Interviewer: A tryptophan sits in a helix at this site on our target, bacterial L-rhamnose mutarotase, facing an 80-residue minibinder.

The target sequence is: MIRRAFTMRLKDGAFDEYKDHHDTIAVKWPALVEEIEKCGIASISTFRSGNTLFLYSEIQDEGAWMRLWNSEVHRKWAELMEPLMFLTVDGIVDAGELTEIFHLETKAAG

The starting binder is: SKIKKYIKEGKPILTKEGNEVVKRLAKIPASSLPIMVQLIASSLKASLESLKNPNLTDEESAEKLRFIGKDIKKLRRVLQ

Here is the predicted structure of the unmutated complex.
Amino acid sequence: MIRRAFTMRLKDGAFDEYKDHHDTIAVKWPALVEEIEKCGIASISTFRSGNTLFLYSEIQDEGAWMRLWNSEVHRKWAELMEPLMFLTVDGIVDAGELTEIFHLETKAAG
Amino acid sequence: SKIKKYIKEGKPILTKEGNEVVKRLAKIPASSLPIMVQLIASSLKASLESLKNPNLTDEESAEKLRFIGKDIKKLRRVLQ
């Protein structure tokens, strides 16, 4: 399993709506959840510090996220999310990929 | 529909500005672009390829053209 992480920023006041969309995602967006699974994204966890979000994922191969982002259902999801996100001057969601600098596995997970 | 007719007749899907954006992107190594720009460029390419599917409904084709338009607008701003 490959680990991938990203950071992104919310607009002020957007967190409650952002969280609600995710909390209801399996009920309101079942095709998106199916596409996430089909693309080989095994898990997604999103963490928050103020308006900064940190997304951590485990994926089956290096192309998993690109395939999801190329899908039509994710495109519609991204359009729903975009008004909640902080944008660059070019009108693009202000996001970046994080570099993994340490990983430790122990028998405690077992 | 007009979209399927254009594809069958080989008519341009993109404006001159849209075609210029695509040509400029082809010359830039993807790894040199910020991650979100890479994703938008990839999405544009995927949308253009998917329009070739003869089984698309008119609604599906129109939605893909809408996505293409938005992606071109964002990419044009980036490449100014």

How do they meet?

Designer: That tryptophan is the target's Trp69. Binder helix 2 lies against it and nearby, mostly nonpolar residues, while helix 3 meets a charged stretch from the target's Glu72 to Glu82. Every structure here is computed, and every effect on binding is predicted from those structures, not measured.

Interviewer: The starting binder is the current lead. How does the I35L variant fare against it?

Designer: About equally, by prediction. In helix 2, Ile35 rests on the target's Gly96, and leucine also reaches Phe6 and Glu97. Touching more residues brings no clear gain, so isoleucine stays.

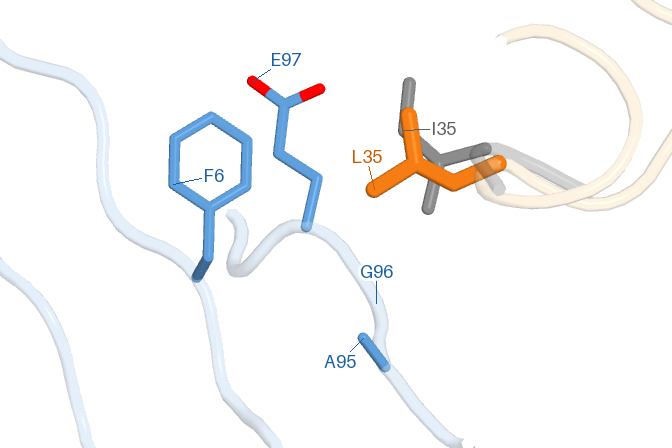
I35L near target Phe6, Gly96 and Glu97, with the old side chain gray, the new one orange and target residues blue. Only one of the repeated predictions is pictured each time, with dashes for its possible hydrogen bonds; the discussion ignores those that don't recur across predictions.

Interviewer: Is it a worse binder after S42M?

Designer: Yes, it is predicted to bind worse. Ser42, in helix 2, touches the target's Met66 and hydrogen-bonds to its Asn70. Methionine keeps the first contact but lacks the hydroxyl, and the lost hydrogen bond probably accounts for the decline.

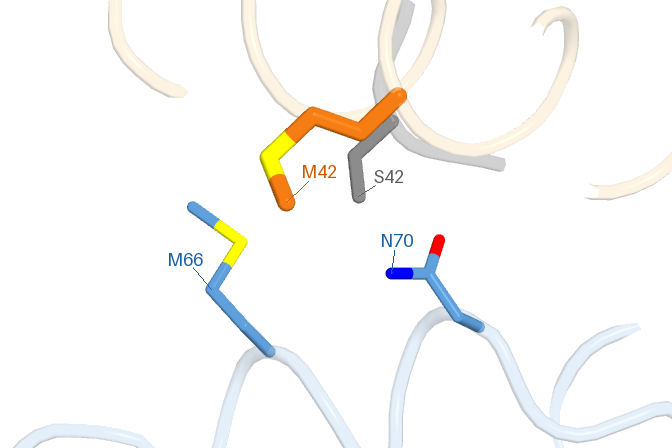
S42M beside target Met66 and Asn70.

Interviewer: Tell me plainly whether F67D helps or harms binding.

Designer: It harms predicted binding. Phe67, in helix 3, lies across the target's Glu72, Arg75 and Glu79, whose side chains offer carbon surface as well as charge. Aspartate keeps contact with Arg75 and forms a salt bridge there, but puts a negative charge near Glu79. Repulsion and the missing ring likely outweigh the new bridge.

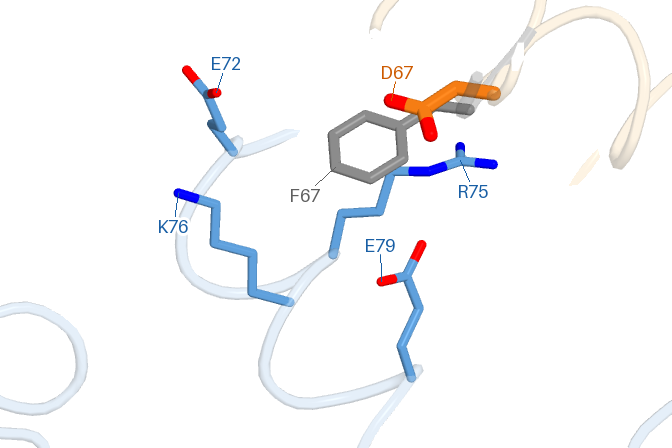
F67D among target Glu72, Arg75, Lys76 and Glu79.

Interviewer: Could K74R cost the binder some grip?

Designer: No, the modelled grip stays as before. Either side chain makes a salt bridge from helix 3 to the target's Glu82. Arginine also touches the target's Ile92, and binder Lys70 gains a bridge to Glu82, without evident benefit. Lysine stays.

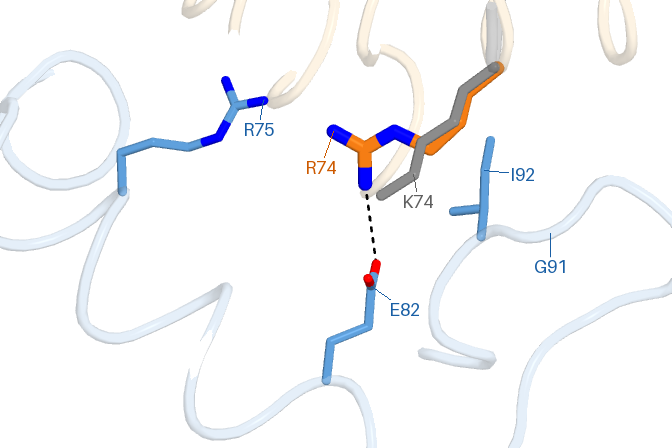
K74R with target Arg75, Glu82, Gly91 and Ile92.

Interviewer: Does R66H favour or disfavour binding?

Designer: It is predicted to disfavour it. Arg66, in helix 3, forms a salt bridge with the target's Glu79. Histidine, shorter and mostly uncharged at neutral pH, makes a hydrogen bond instead. That seems a poor substitute, even though binder Glu63 gains a bridge to the target's Lys76.

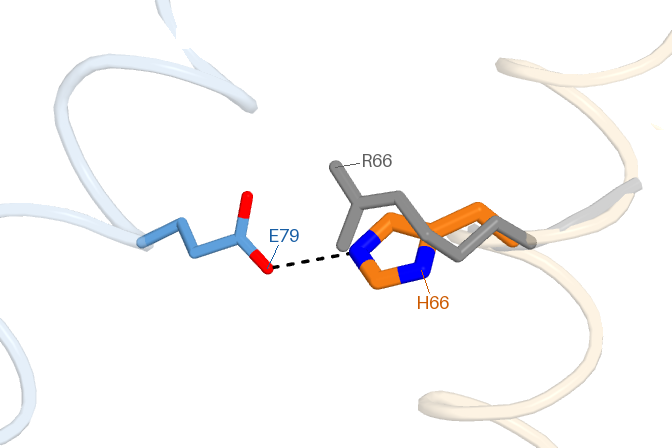
R66H opposite target Glu79.

Interviewer: How does M36F fare compared with the current lead?

Designer: Far worse, in the prediction. From helix 2, Met36 nestles against the target's Ile92, Val93 and Ala95. Phenylalanine keeps Ala95 but trades the two loop residues for Trp69 and Gly96. A flexible chain can apparently follow that loop where a rigid ring cannot.

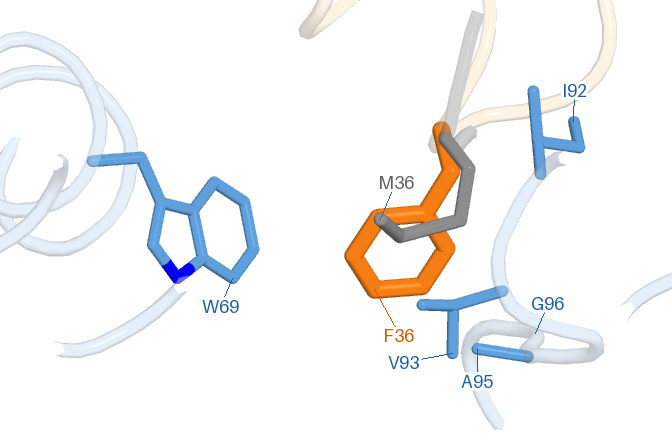
M36F among target Trp69, Ile92, Val93, Ala95 and Gly96.

Interviewer: Does K70R leave us with a worse binder?

Designer: No, it is expected to bind about the same. Lys70, in helix 3, pairs with the target's Glu79, and arginine bridges to both Glu79 and Glu82. The positive charge they share may be what matters. The current lead is unchanged.

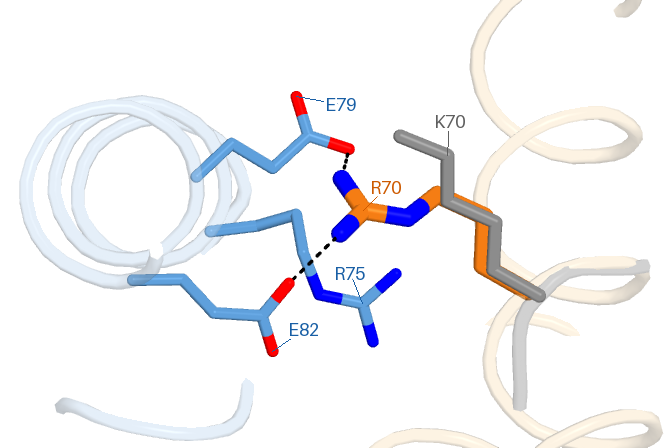
K70R near target Arg75, Glu79 and Glu82.

Interviewer: Does F67K help or harm?

Designer: It harms predicted binding severely. Unlike the ring, lysine finds no lasting contact with the target. Binder Arg66 and Lys70 also lose their salt bridges to the target's Glu79, as does binder Asp71 with the target's Arg75. Since both charged replacements do poorly, I infer that the ring helps seat helix 3 so its neighbours can pair up.

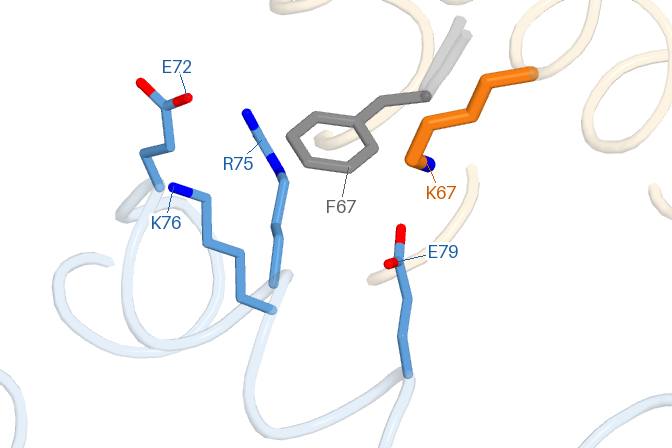
F67K with target Glu72, Arg75, Lys76 and Glu79.

Interviewer: Could E63N cost some grip on the target?

Designer: Yes, the computed grip loosens. Glu63, in helix 3, lies against the target's Lys76, whereas asparagine only grazes that lysine and Glu72. Being shorter and neutral, it probably gives up both reach and attraction to the positive charge.

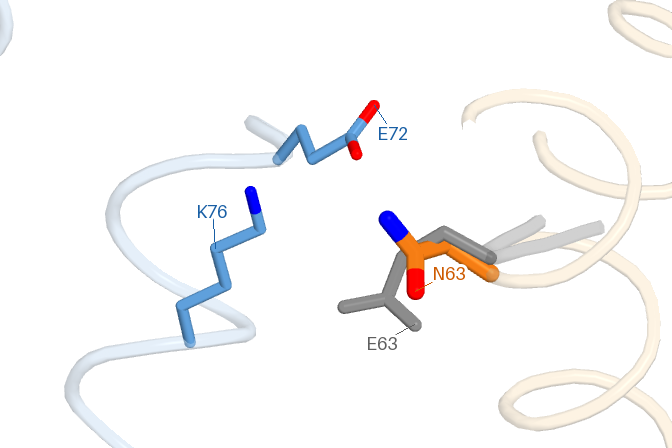
E63N near target Glu72 and Lys76.

Interviewer: Would you say S47R favours or disfavours binding?

Designer: It favours predicted binding, and this variant becomes the current lead. Ser47, in helix 2, has no consistent target contact. Arginine extends to lie against the target's Glu72 and Arg75, forming a salt bridge with Glu72. That reach seems to outweigh the like charge of Arg75 and the loss of binder Phe67's contact with Glu72.

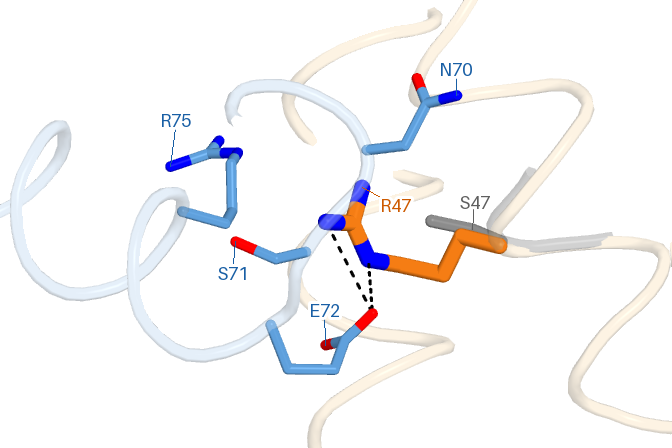
S47R beside target Asn70, Ser71, Glu72 and Arg75.

Interviewer: With S47R carried forward, how does S42K fare?

Designer: It is predicted to fare far worse. Like methionine, lysine touches the target's Met66 but loses serine's hydrogen bond to Asn70. Binder Met36, Ala46 and Arg47 also lose packing against the target's Trp69, Asn70 and Glu72, respectively. A long side chain here may keep helix 2 from settling closely.

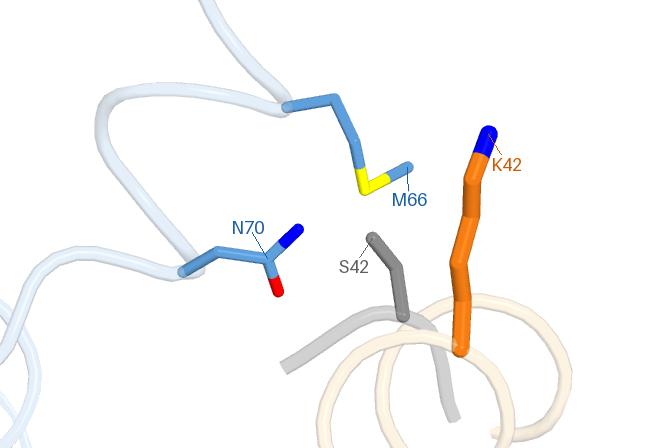
S42K beside target Met66 and Asn70.

Interviewer: Is the L39F variant a worse binder than the current lead?

Designer: No, it is predicted to bind better, so L39F joins S47R in the current lead. Leu39, in helix 2, contacts the target's Met66 and Trp69. Phenylalanine keeps both and adds the target's Phe6 and Trp65. The larger ring probably fills this aromatic patch more fully, although binder Met36 loses touch with the target's Ala95.

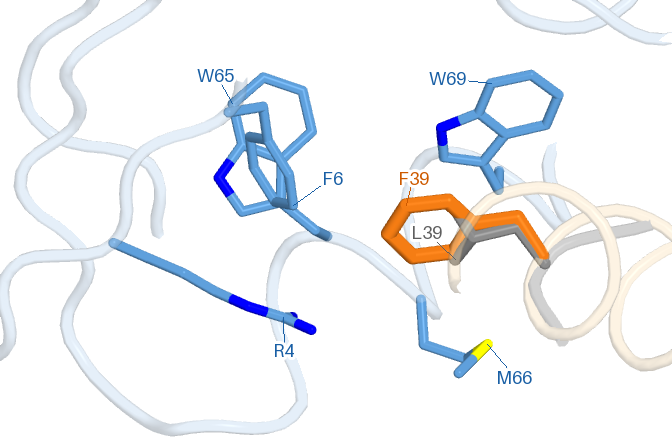
L39F among target Phe6, Trp65, Met66 and Trp69.

Interviewer: Plainly, is I40Y a help or a harm?

Designer: A harm, the prediction says. Ile40, in helix 2, sits on the target's Ile92, and tyrosine adds Trp69. Nearby contacts rearrange, with some gained, but binder Met36 leaves the target's Val93 and binder Lys64 loses packing on the target's Glu72. The extra bulk may disturb its neighbours' fit.

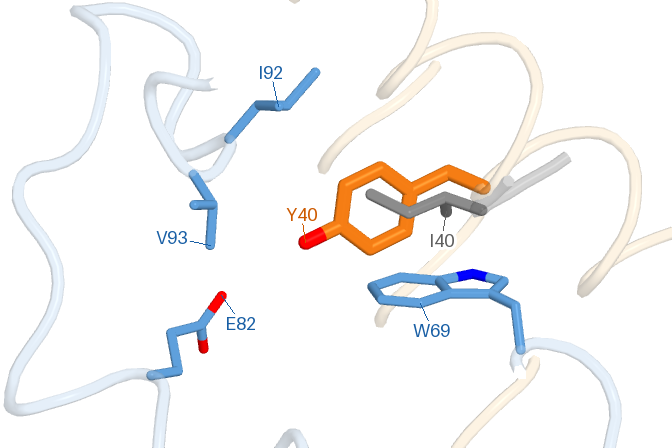
I40Y with target Trp69, Glu82, Ile92 and Val93.

Interviewer: Might I3V cost any grip?

Designer: No, the predicted grip holds about steady. This position is in helix 1, where neither isoleucine nor the smaller valine keeps contact with the target. The mutation is not carried forward.

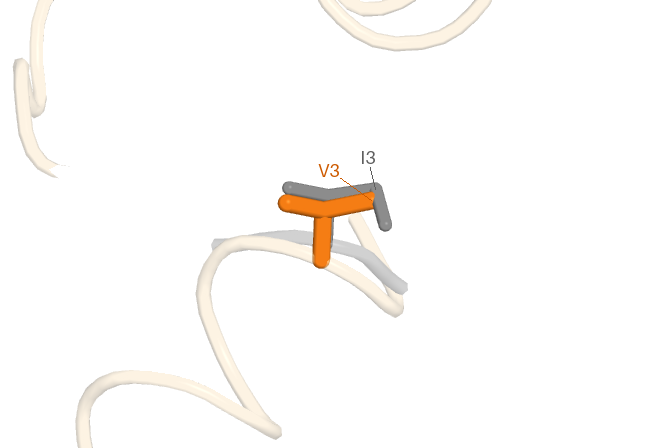
I3V, with no target residue close enough to draw.

Interviewer: Is S43A favourable or unfavourable for binding?

Designer: Neither, as modelled. This helix 2 residue hydrogen-bonds to the target's Asn70 through its backbone, which alanine does too. That probably explains why the hydroxyl is dispensable in this variant. The current lead keeps serine.

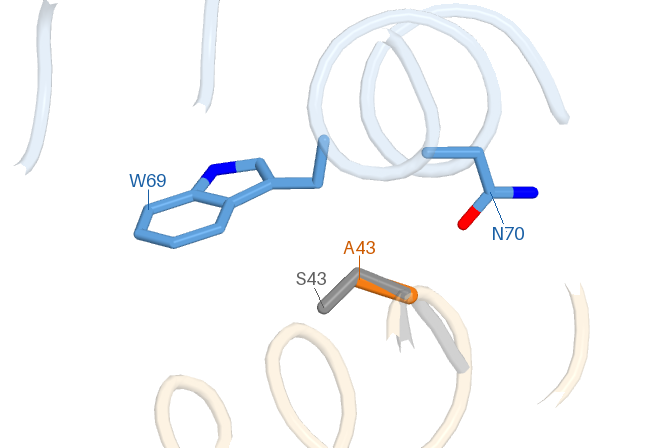
S43A beside target Trp69 and Asn70.

Interviewer: How does K64Y fare?

Designer: Worse, by prediction. Lys64, in helix 3, lies along the target's Glu72 and forms a salt bridge with it. Tyrosine preserves the contact without the charge, and binder Phe67 slips off the target's Glu79. The missing bridge is a likely cause.

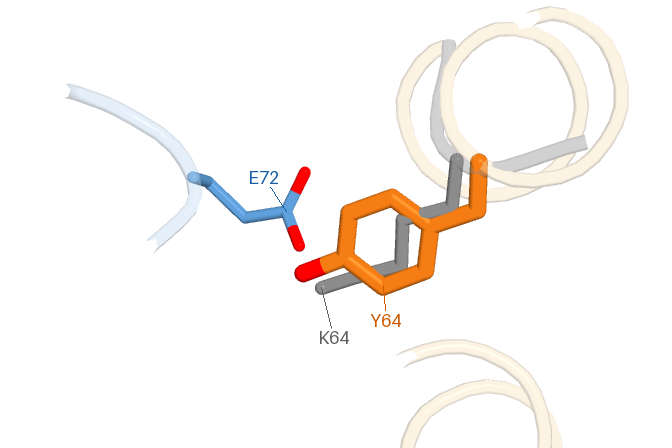
K64Y opposite target Glu72.

Interviewer: Is binding worse after G10Q?

Designer: No, it is predicted to be better, and this variant becomes the current lead. Neither glycine nor glutamine at this helix 1 position stays in touch with the target, so direct contacts don't explain it. Elsewhere, binder Ser43 gains a hydrogen bond to the backbone of the target's Trp69, while binder Lys74 leaves the target's Gly91. Glutamine suits helices better than glycine and might steady the fold, but that is conjecture.

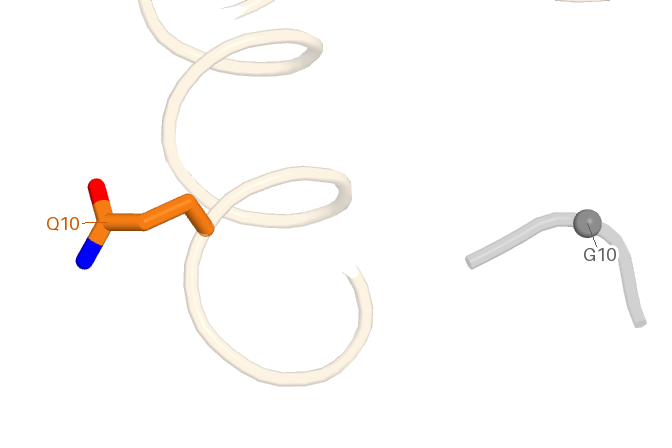
G10Q, with the old binder laid onto the new pose and no target residue close enough to draw.

Interviewer: Does V78A help or harm binding?

Designer: Neither, really, in the prediction. Val78, in helix 3, rests on the target's Asp90, while alanine merely brushes Asp90 and Ile92. This contact near the binder's end seems to contribute little. Valine stays.

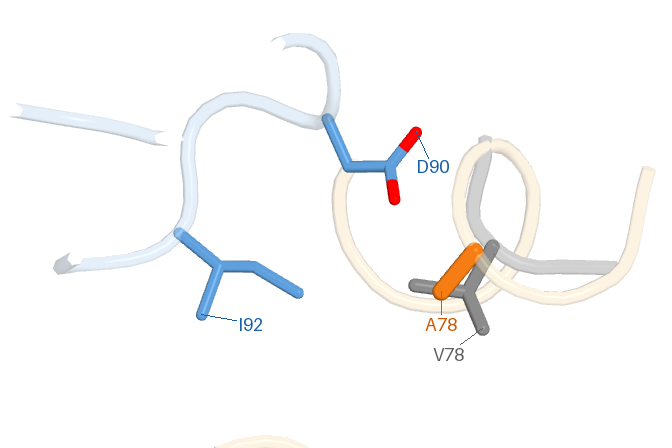
V78A near target Asp90 and Ile92.

Interviewer: Which design comes out best overall?

Designer: G10Q+L39F+S47R. It is predicted to bind far better than the starting binder, and its interface is modelled with confidence.

Its sequence is: SKIKKYIKEQKPILTKEGNEVVKRLAKIPASSLPIMVQFIASSLKARLESLKNPNLTDEESAEKLRFIGKDIKKLRRVLQ

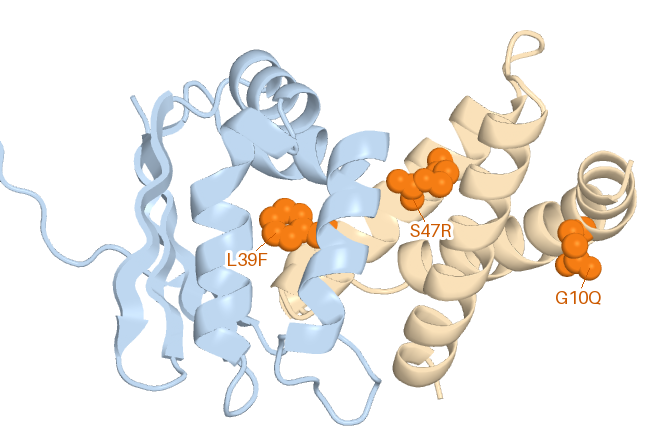
The final complex, with the target pale blue, the binder pale orange and the G10Q+L39F+S47R side chains as orange spheres.

Interviewer: So what does this target want from a binder?

Designer: On binder helix 2, the predictions favour phenylalanine at 39 for the aromatic patch around the target's Trp69, with flexible Met36 and compact Ile40 against the target's Ile92 loop. They favour a small hydrogen-bonding residue at 42 for the target's Asn70, and arginine at 47 to reach its Glu72.

On helix 3, they favour Phe67 surrounded by complementary charges: positive at 64, 66, 70 and 74 for the target's glutamates, and negative at 63 for its Lys76. Lysine and arginine serve about equally at 70 and 74. Away from the interface, they prefer glutamine to glycine at 10.

They argue against long side chains at 42, aromatic bulk at 36 or 40, either charge at 67, and neutral replacements at 63, 64 or 66. Extra contacts alone promise little, especially when they displace existing ones.